The target was a cadherin domain from human Protocadherin Fat 4. The site lay mostly on its beta strands, taking in stretches near both ends of the sequence and a few neighboring loop residues.

Target sequence: GSSHYQAGVPEDAVVGSSVLQVAAADADEGTNADIRYRLQDEGTPFQMDPETGLITVREPLDFEARRQYSLTVQAMDRGVPSLTGRAEALIQLLDVNDNDPVV

The binder was a nanobody of 125 residues, with this starting sequence: AVQLQASGGGFVQPGGSLRLSCAASGFTSDDYSIGWFRQAPGKEREFVSAILWRYGFTYYADSVKGRFTISRDNSKNTVYLQMNSLRAEDTATYYCAANERFASIVLSEGEYDYWGQGTQVTVSS

Predicted starting complex, target first:
């Protein structure tokens, strides 16, 4: 995994759309493969699957209201208590007016 | 299997233009993105631009915004990167890559599952 993630998501992405997947460095190793993920941030239009680390859209997005989100992700190893990783995800909204025409 | 083939590299003077092509095949739907990355000698591979195939949404790294344009041609299953106002620092091997997992444009190379061979772009006087 990485400690820093970036993505651009269309402002009209539907609820449920997949945005980013975060992975801990030691995911899928033996007794340490049982990793749980959590977003520390509240009040954002994103949610995170605690088993997979997938960030999805939870609420409709609005570029005019907010253009970007800096989310903090915590990864916790349930197989070895107190082991905790942290990552940052920068999600920028894409405005339809910035798209080029299809050629 | 998904296959990507990048082409169109070459030598150009500063201020010049080139157009790169990424021919894509093997996708089972339109729900994928094609991105361009570049790597200069001795440096890490870095994101340049990407396009979501189904909807045509585009994204550009700050260093190329306003100079490079990514586009697609549905009839040829090809993505283009038009590079204008080229500078010496644009010299690199350019790679196209794809992923089918996200409704977003992701910027980290680790999120792209399919990679084409590189095409060399050299900008020098």
């Amino acid at each position: 995994g990485s400690s820093h993630y970036q993505a651009g998501v269309p402002e009209d992405a539907v609820v449920g759309s997949s945005v980013l997947q975060v992975a801990a460095a030691d995911a899928d190793e033996g007794t340490n493969a049982d990793i749980r993920y959590r977003l520390q941030d509240e009040g954002t239009p994103f949610q995170m699957d605690p088993e997979t680390g997938l960030i999805t859209v939870r609420e409709p997005l609005d570029f005019e209201a907010r253009r970007q989100y800096s989310l903090t992700v915590q990864a916790m190893d349930r197989g070895v208590p107190s082991l905790t990783g942290r990552a940052e995800a920068l999600i920028q909204l894409l405005d339809v007016n910035d798209n080029d025409p299809v050629v | 299997a998904v296959q990507l083939q990048a082409s169109g590299g070459g030598f150009v003077q500063p201020g010049g233009s080139l157009r790169l092509s990424c021919a894509a095949s093997g996708f089972t739907s339109d729900d994928y993105s094609i991105g361009w990355f570049r790597q200069a000698p001795g440096k890490e591979r870095e994101f340049v631009s990407a396009i979501l195939w189904r909807y045509g949404f585009t994204y550009y790294a700050d260093s190329v915004k306003g100079r490079f344009t990514i586009s697609r041609d549905n009839s040829k299953n090809t993505v283009y990167l038009q590079m204008n106002s080229l500078r010496a620092e644009d010299t690199a091997t350019y790679y196209c890559a794809a992923n089918e997992r996200f409704a977003s444009i992701v910027l980290s190379e680790g999120e792209y599952d399919y990679w084409g061979q590189g095409t060399q772009v050299t900008v020098s006087s």

All structures and outcomes here were computed, so each ranking reflects a predicted interface and no measured affinity. Residues are numbered sequentially along each chain, without an antibody numbering scheme.

Two binder loops met the target in the starting model. CDR3 ran along the target's strands, with A103, I105 and L107 forming backbone-to-backbone hydrogen bonds to target S18, G8 and Q6, respectively. CDR2 set L52, F57 and Y59 against a mostly nonpolar patch around target P10, L94 and V96. Each variant was a single swap in the reference, meaning the best design up to that point.

The first variant changed S to I at position 104 in CDR3, and it scored far below the starting design. The serine had nestled against target V9 and V19 and hydrogen-bonded to the V19 backbone. With isoleucine, the binder could not be placed reliably. A larger, branched side chain with no hydroxyl probably both crowded this spot and gave up the bond.

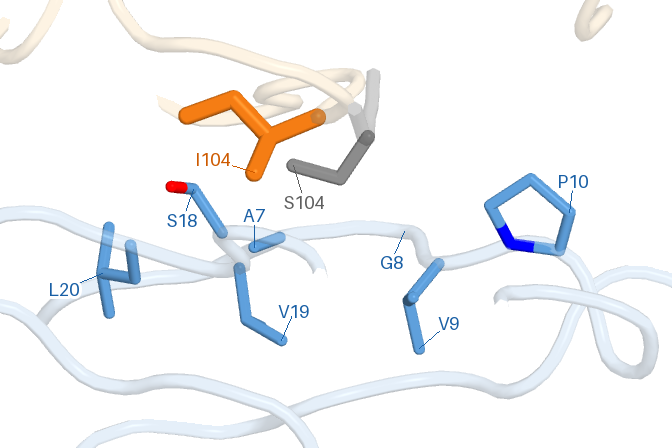
S to I at position 104, with the old side chain in gray, the new one in orange and target residues, including V9 and V19, in blue. In every panel, a dashed line is a polar contact in that particular model; the description keeps to bonds found in a majority of the models.

Swapping L to I at position 52 in CDR2 was expected to hurt. Leucine had rested on target P10, and the isoleucine variant had no dependable binding arrangement. The two residues match in size but branch at different points, which suggests that shape mattered here beyond nonpolar character.

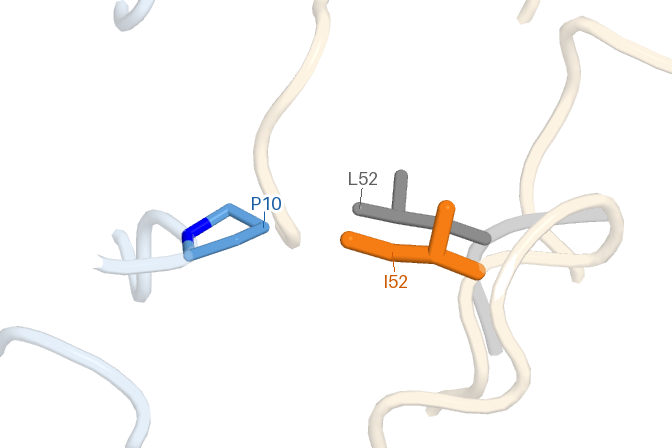
L to I at position 52, beside target P10.

E to Q at position 111 in CDR3 scored far above the reference and was carried forward. Glutamate had only grazed target Y5 and Q21, whereas glutamine hydrogen-bonded to the Q21 backbone, and binder V106 now settled against target L20. An amide can donate a hydrogen bond to a backbone carbonyl, which a charged carboxylate cannot, and that may explain the large gain from a side chain of almost identical shape.

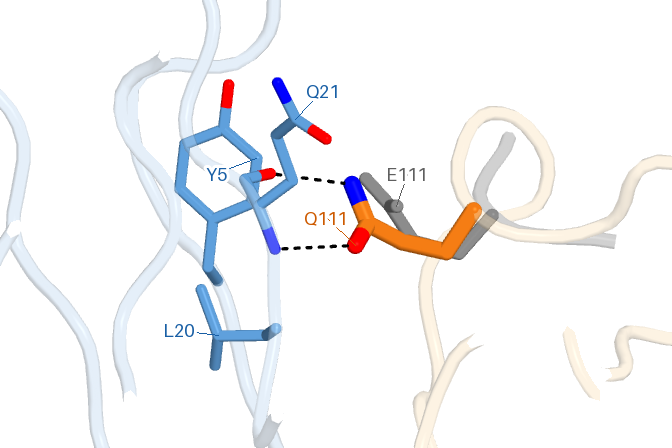
E to Q at position 111, with target Y5, L20 and Q21.

Changing Y to L at position 55 in CDR2 was expected to help, and this variant became the reference. Tyrosine had brushed target D100, while leucine made no consistent contact. Elsewhere, binder Y59 added packing against target Q92. The loop may have settled a little differently, but the contacts at position 55 did not explain the gain.

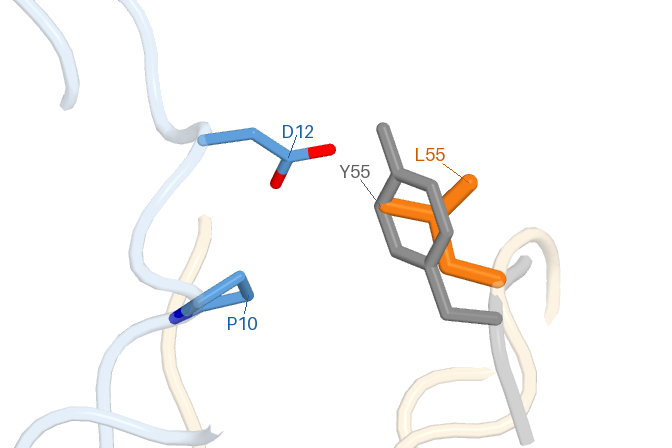
Y to L at position 55, with target P10 and D12.

With R to T at position 101 in CDR3, the design scored far below the reference. Arginine had lightly touched target S18 and Q21. Threonine kept only the touch on S18, and binder V106 lost its packing on target L20. Such faint direct contacts hardly account for the drop, so the long arginine may also have supported the loop's shape.

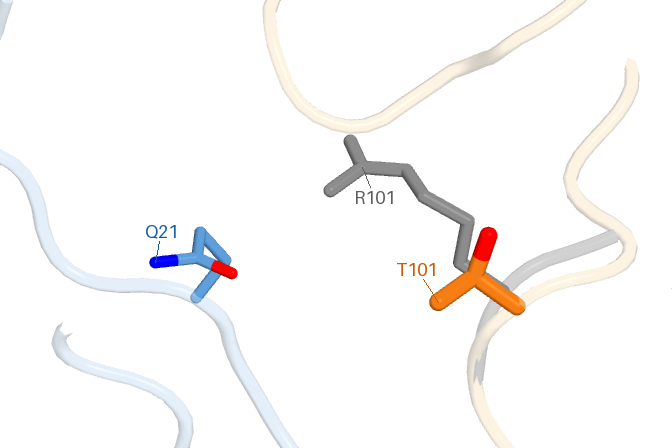
R to T at position 101, with target Q21.

The swap of L to D at position 107 in CDR3 was expected to hurt badly. Aspartate kept leucine's backbone bond and packing with target Q6, and even added a hydrogen bond to that residue's backbone. Binder L55 and S108 picked up target P10 and Y5, respectively, but binder F57 left P10, and Y59 lost both its bond and its packing with target Q92. A local gain seems to have come at the expense of CDR2's fit, perhaps along with the cost of partly burying a charge.

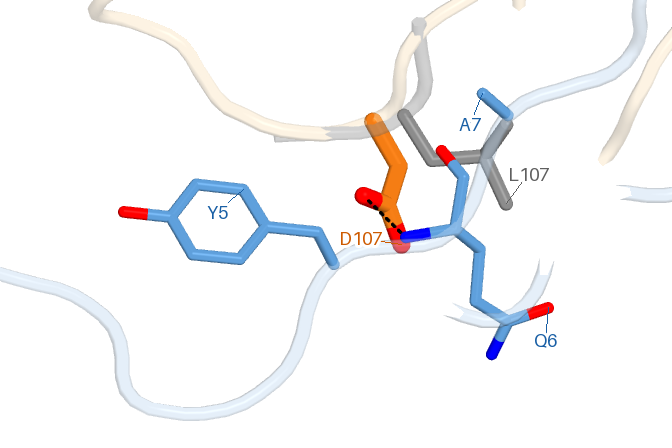
L to D at position 107, with target Y5, Q6 and A7.

I to Y at position 105, in the middle of CDR3, scored far below the reference. Isoleucine had paired its backbone with target G8, and the tyrosine variant yielded no trustworthy complex. Even a residue that bonds through its backbone needs room for its side chain, and the long ring may have kept the two chains from closing up.

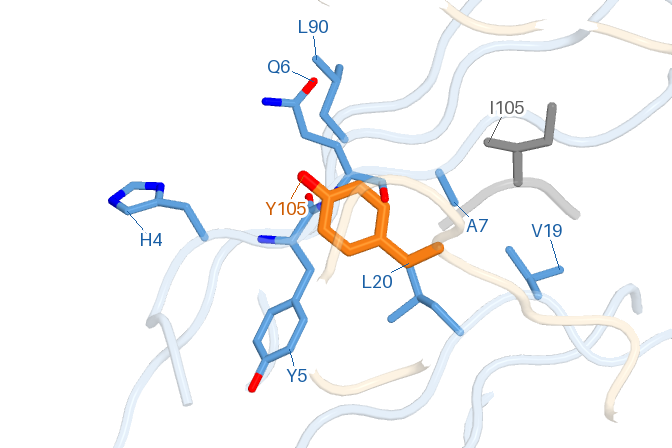
I to Y at position 105, with the variant laid onto the earlier design's pose near target Y5, A7, V19 and L20.

Changing G to L at position 56 in CDR2 made little predicted difference. Glycine had skimmed target N99, and leucine skimmed both N99 and target P101, while binder T58 gained hydrogen bonds to N99. Those bonds lay near the end of the target chain, where exposure to water may have limited their worth. Glycine stayed.

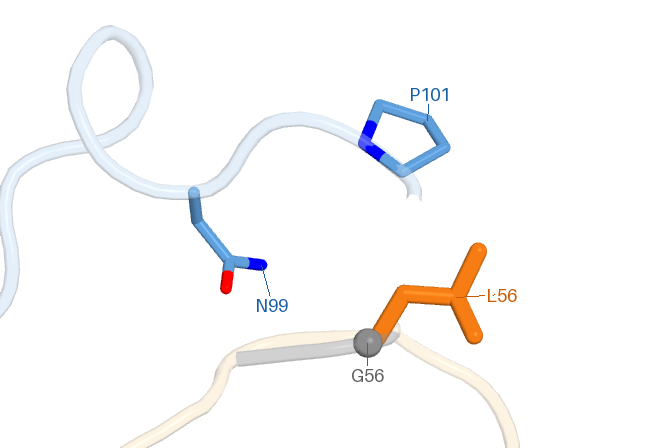
G to L at position 56, with target N99 and P101.

A variant with S to A at position 108 in CDR3 scored level with the reference and was set aside. Serine had made glancing contact with target H4 and Y5, and alanine had no lasting contact. The hydroxyl apparently contributed little.

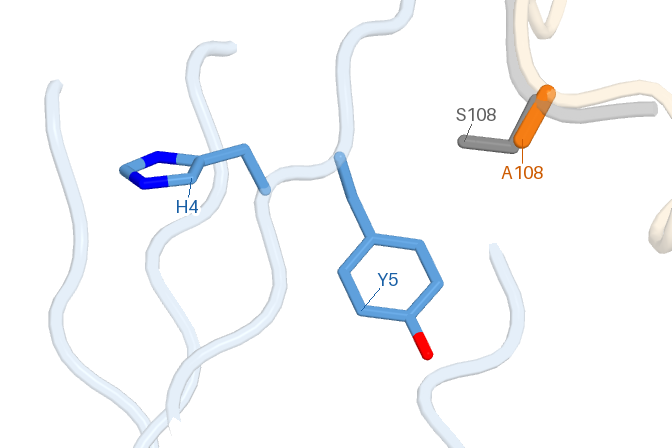
S to A at position 108, with target H4 and Y5.

S to Y at position 108 also scored about the same. Where serine had hardly reached the target, tyrosine lay against target G1, S2 and Y5 and bonded to the G1 backbone. Binder Q111 gained packing on Y5 as well. Chain ends are often mobile, which may be why these extra contacts brought no clear benefit, and serine was retained.

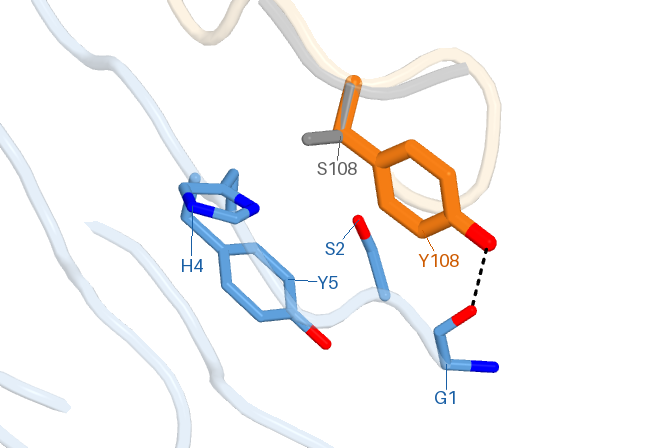
S to Y at position 108, with target G1, S2, H4 and Y5.

Swapping L to S at position 107 put the score far below the reference. The backbone bond to target Q6 survived, but leucine's packing on Q6 was gone, and a new contact between binder L55 and target P10 did not compensate. Since aspartate had kept the packing and still fared poorly, the likelier common thread was a need for a sizable nonpolar side chain, perhaps to shield the backbone bond from water.

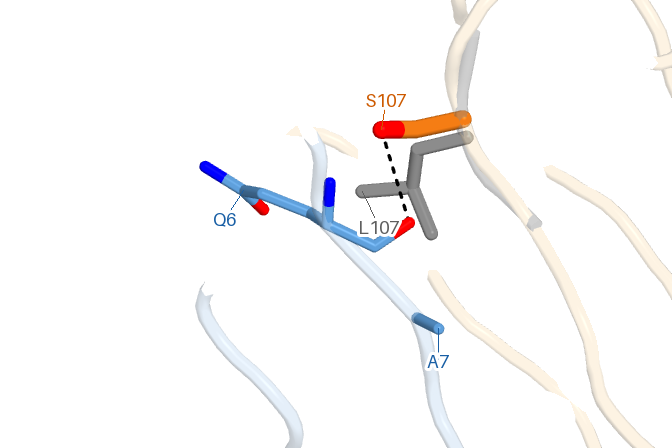
L to S at position 107, with target Q6 and A7.

F to V at position 102 in CDR3 was expected to hurt greatly. The phenylalanine ring had spread across target S18, V19, L20 and Q21, and with valine the binder's placement became uncertain. A short side chain that branches next to the backbone probably could not cover the same surface.

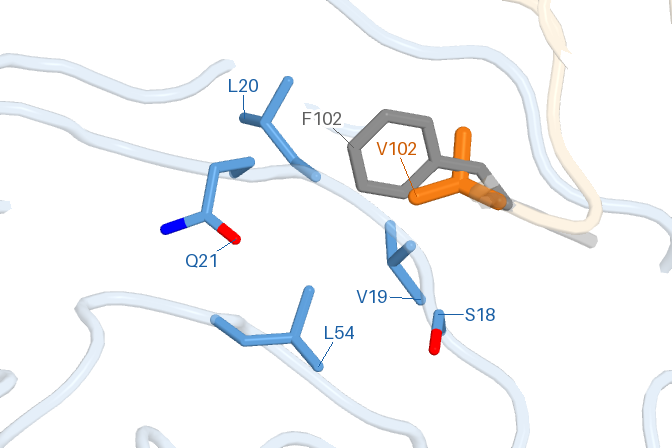
F to V at position 102, with target S18 through Q21 and L54.

The variant carrying F to Y at position 57 in CDR2 scored above the reference and replaced it. Tyrosine preserved the ring's contacts with target P10, L94 and V96 and added a hydrogen bond to target D12. The gain plausibly came from a hydroxyl reaching an acidic residue at the rim of the nonpolar patch without disturbing the packing.

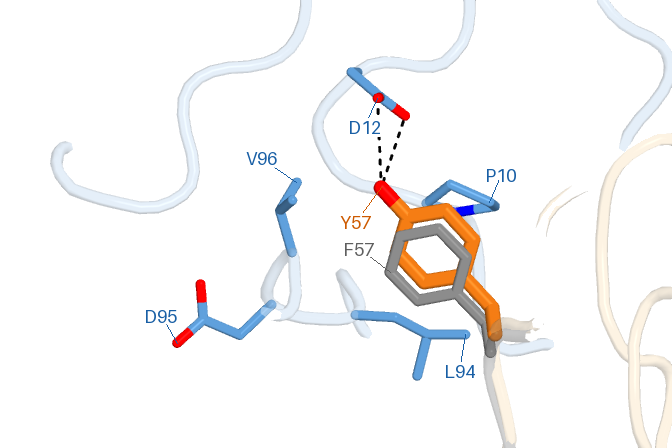
F to Y at position 57, with target P10, D12, L94 and V96.

F to Y at position 102 left the score essentially unchanged, so phenylalanine stayed. Tyrosine still covered target S18 through Q21, though it lacked the contact phenylalanine now made with target L54. Binder Y59 gained packing on target G8, while binder R101 lost a hydrogen bond to Q21 that was present in the updated reference. The ring seemed to be what counted, with no net benefit from the hydroxyl.

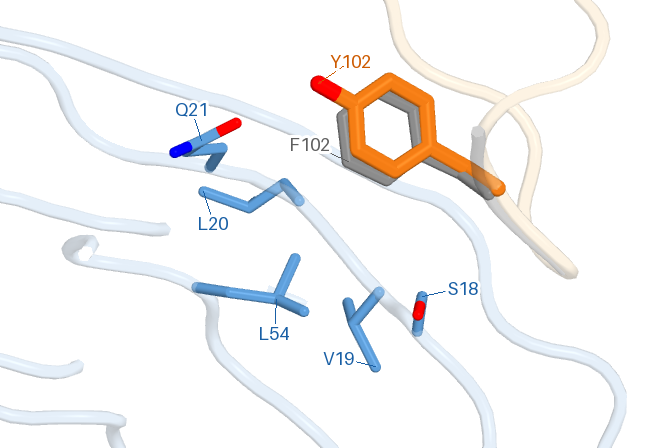
F to Y at position 102, with target S18 through Q21 and L54.

Changing F to N at position 102 was expected to hurt. Of the ring's broad footprint, asparagine kept only target V19. The backbones of binder R101 and A103 made new hydrogen bonds to target S18, but R101 lost its bond to target Q21 and binder V106 came away from target L20. Together with valine and tyrosine, this suggested a preference for a flat aromatic surface that extra polar bonds could not replace.

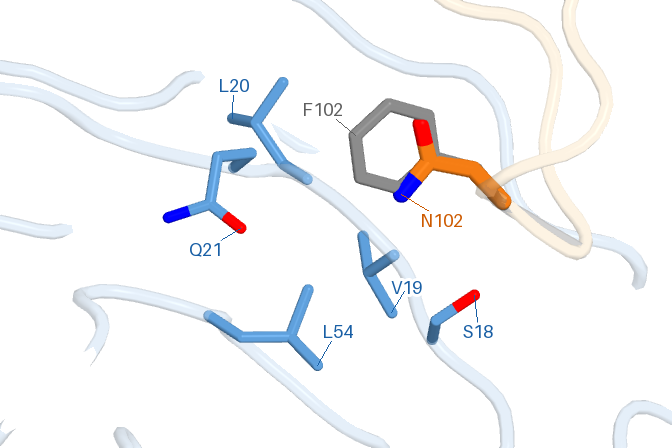
F to N at position 102, with target S18 through Q21 and L54.

With V to Y at position 106 in CDR3, the design scored far below the reference. Valine had sat against target L20, and no reliable binding arrangement emerged with tyrosine. Both neighbors in the loop were paired with the target's backbone, which probably left little freedom to accommodate a large ring.

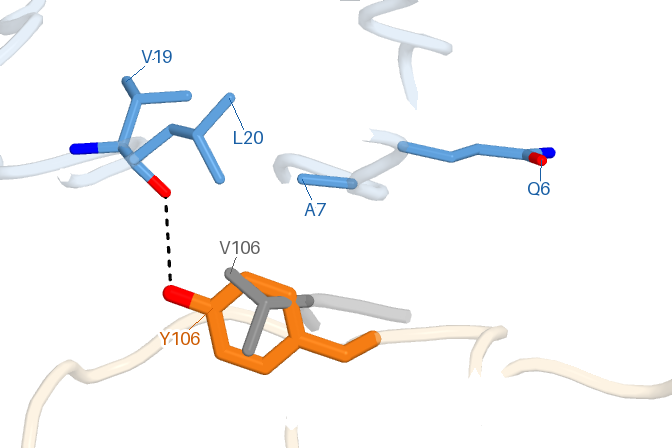
V to Y at position 106, with target Q6, A7, V19 and L20.

L to W at position 55 was expected neither to help nor to hurt, and leucine remained. Neither side chain held a consistent target contact, and binder R101 lost its bond to target Q21 at no evident cost. Tolerance of tryptophan suggests that leucine's earlier advantage over tyrosine was not simply a matter of being smaller.

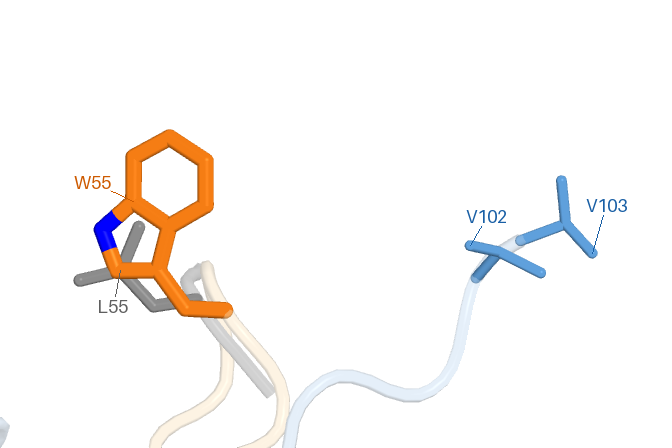
L to W at position 55, with target V102 and V103.

Swapping Q to V at position 111 sent the score far below the reference. Glutamine had leaned on target Y5 and bonded to the Q21 backbone, while valine made no lasting contact. Binder R101 and V106 also lost their holds on target Q21 and L20, and new packing of binder Y57 on target D95 did not make up for it. As with glutamate, the lack of a side-chain donor seems to have loosened this part of CDR3.

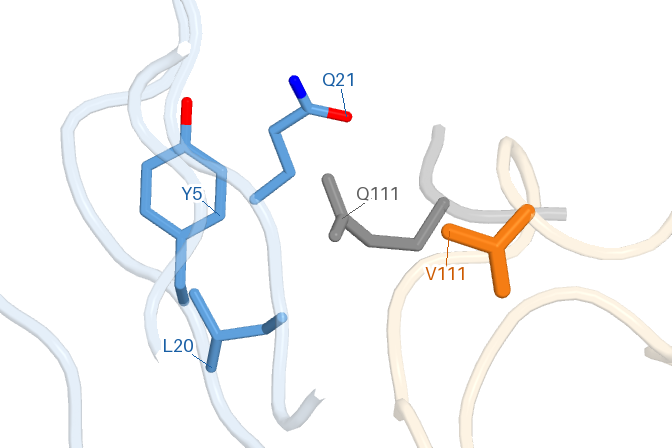
Q to V at position 111, with target Y5, L20 and Q21.

S to T at position 108 scored on a par with the reference and was not kept. Serine had brushed target H4, Y5 and Q6, and threonine merely added a light touch on target S2. Like alanine and tyrosine, it pointed to a permissive position at the edge of the interface.

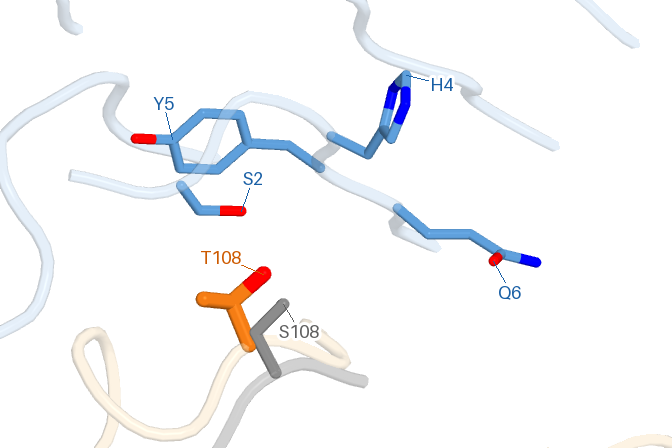
S to T at position 108, with target S2, H4, Y5 and Q6.

The best design combined E to Q at position 111, Y to L at position 55 and F to Y at position 57. It scored far above the start, and its interface was predicted with confidence.

Final sequence: AVQLQASGGGFVQPGGSLRLSCAASGFTSDDYSIGWFRQAPGKEREFVSAILWRLGYTYYADSVKGRFTISRDNSKNTVYLQMNSLRAEDTATYYCAANERFASIVLSEGQYDYWGQGTQVTVSS

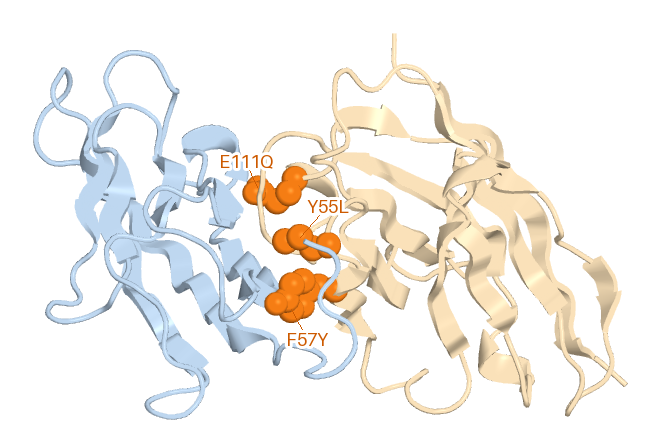
The whole final complex, with the target in pale blue, the binder in pale orange and the side chains that differ from the start as orange spheres.

Against this target, the predictions favored a CDR3 that pairs its backbone with target Q6, G8 and S18 and carries closely fitting side chains. On the binder, that meant an aromatic F or Y at 102, a small hydrogen-bonding serine at 104, and nonpolar I, V and L at 105, 106 and 107. Arginine was preferred to threonine at 101, and glutamine at 111 supplied a neutral donor long enough to reach the backbone of target Q21.

In CDR2, they favored leucine at 52 against target P10, and tyrosine at 57 to cover the nonpolar patch while bonding to target D12. Binder Y59 contacted target Q92 and L94, although it was never varied. Positions 56 and 108 tolerated the swaps tried, and 55 accepted leucine or tryptophan.

The changes to avoid, by these predictions, were added bulk at 104 through 106, altered branching at 52, small polar or acidic residues at 107, and loss of the ring at 102 or the amide at 111. Extra contacts with the ends of the target chain offered little expected benefit.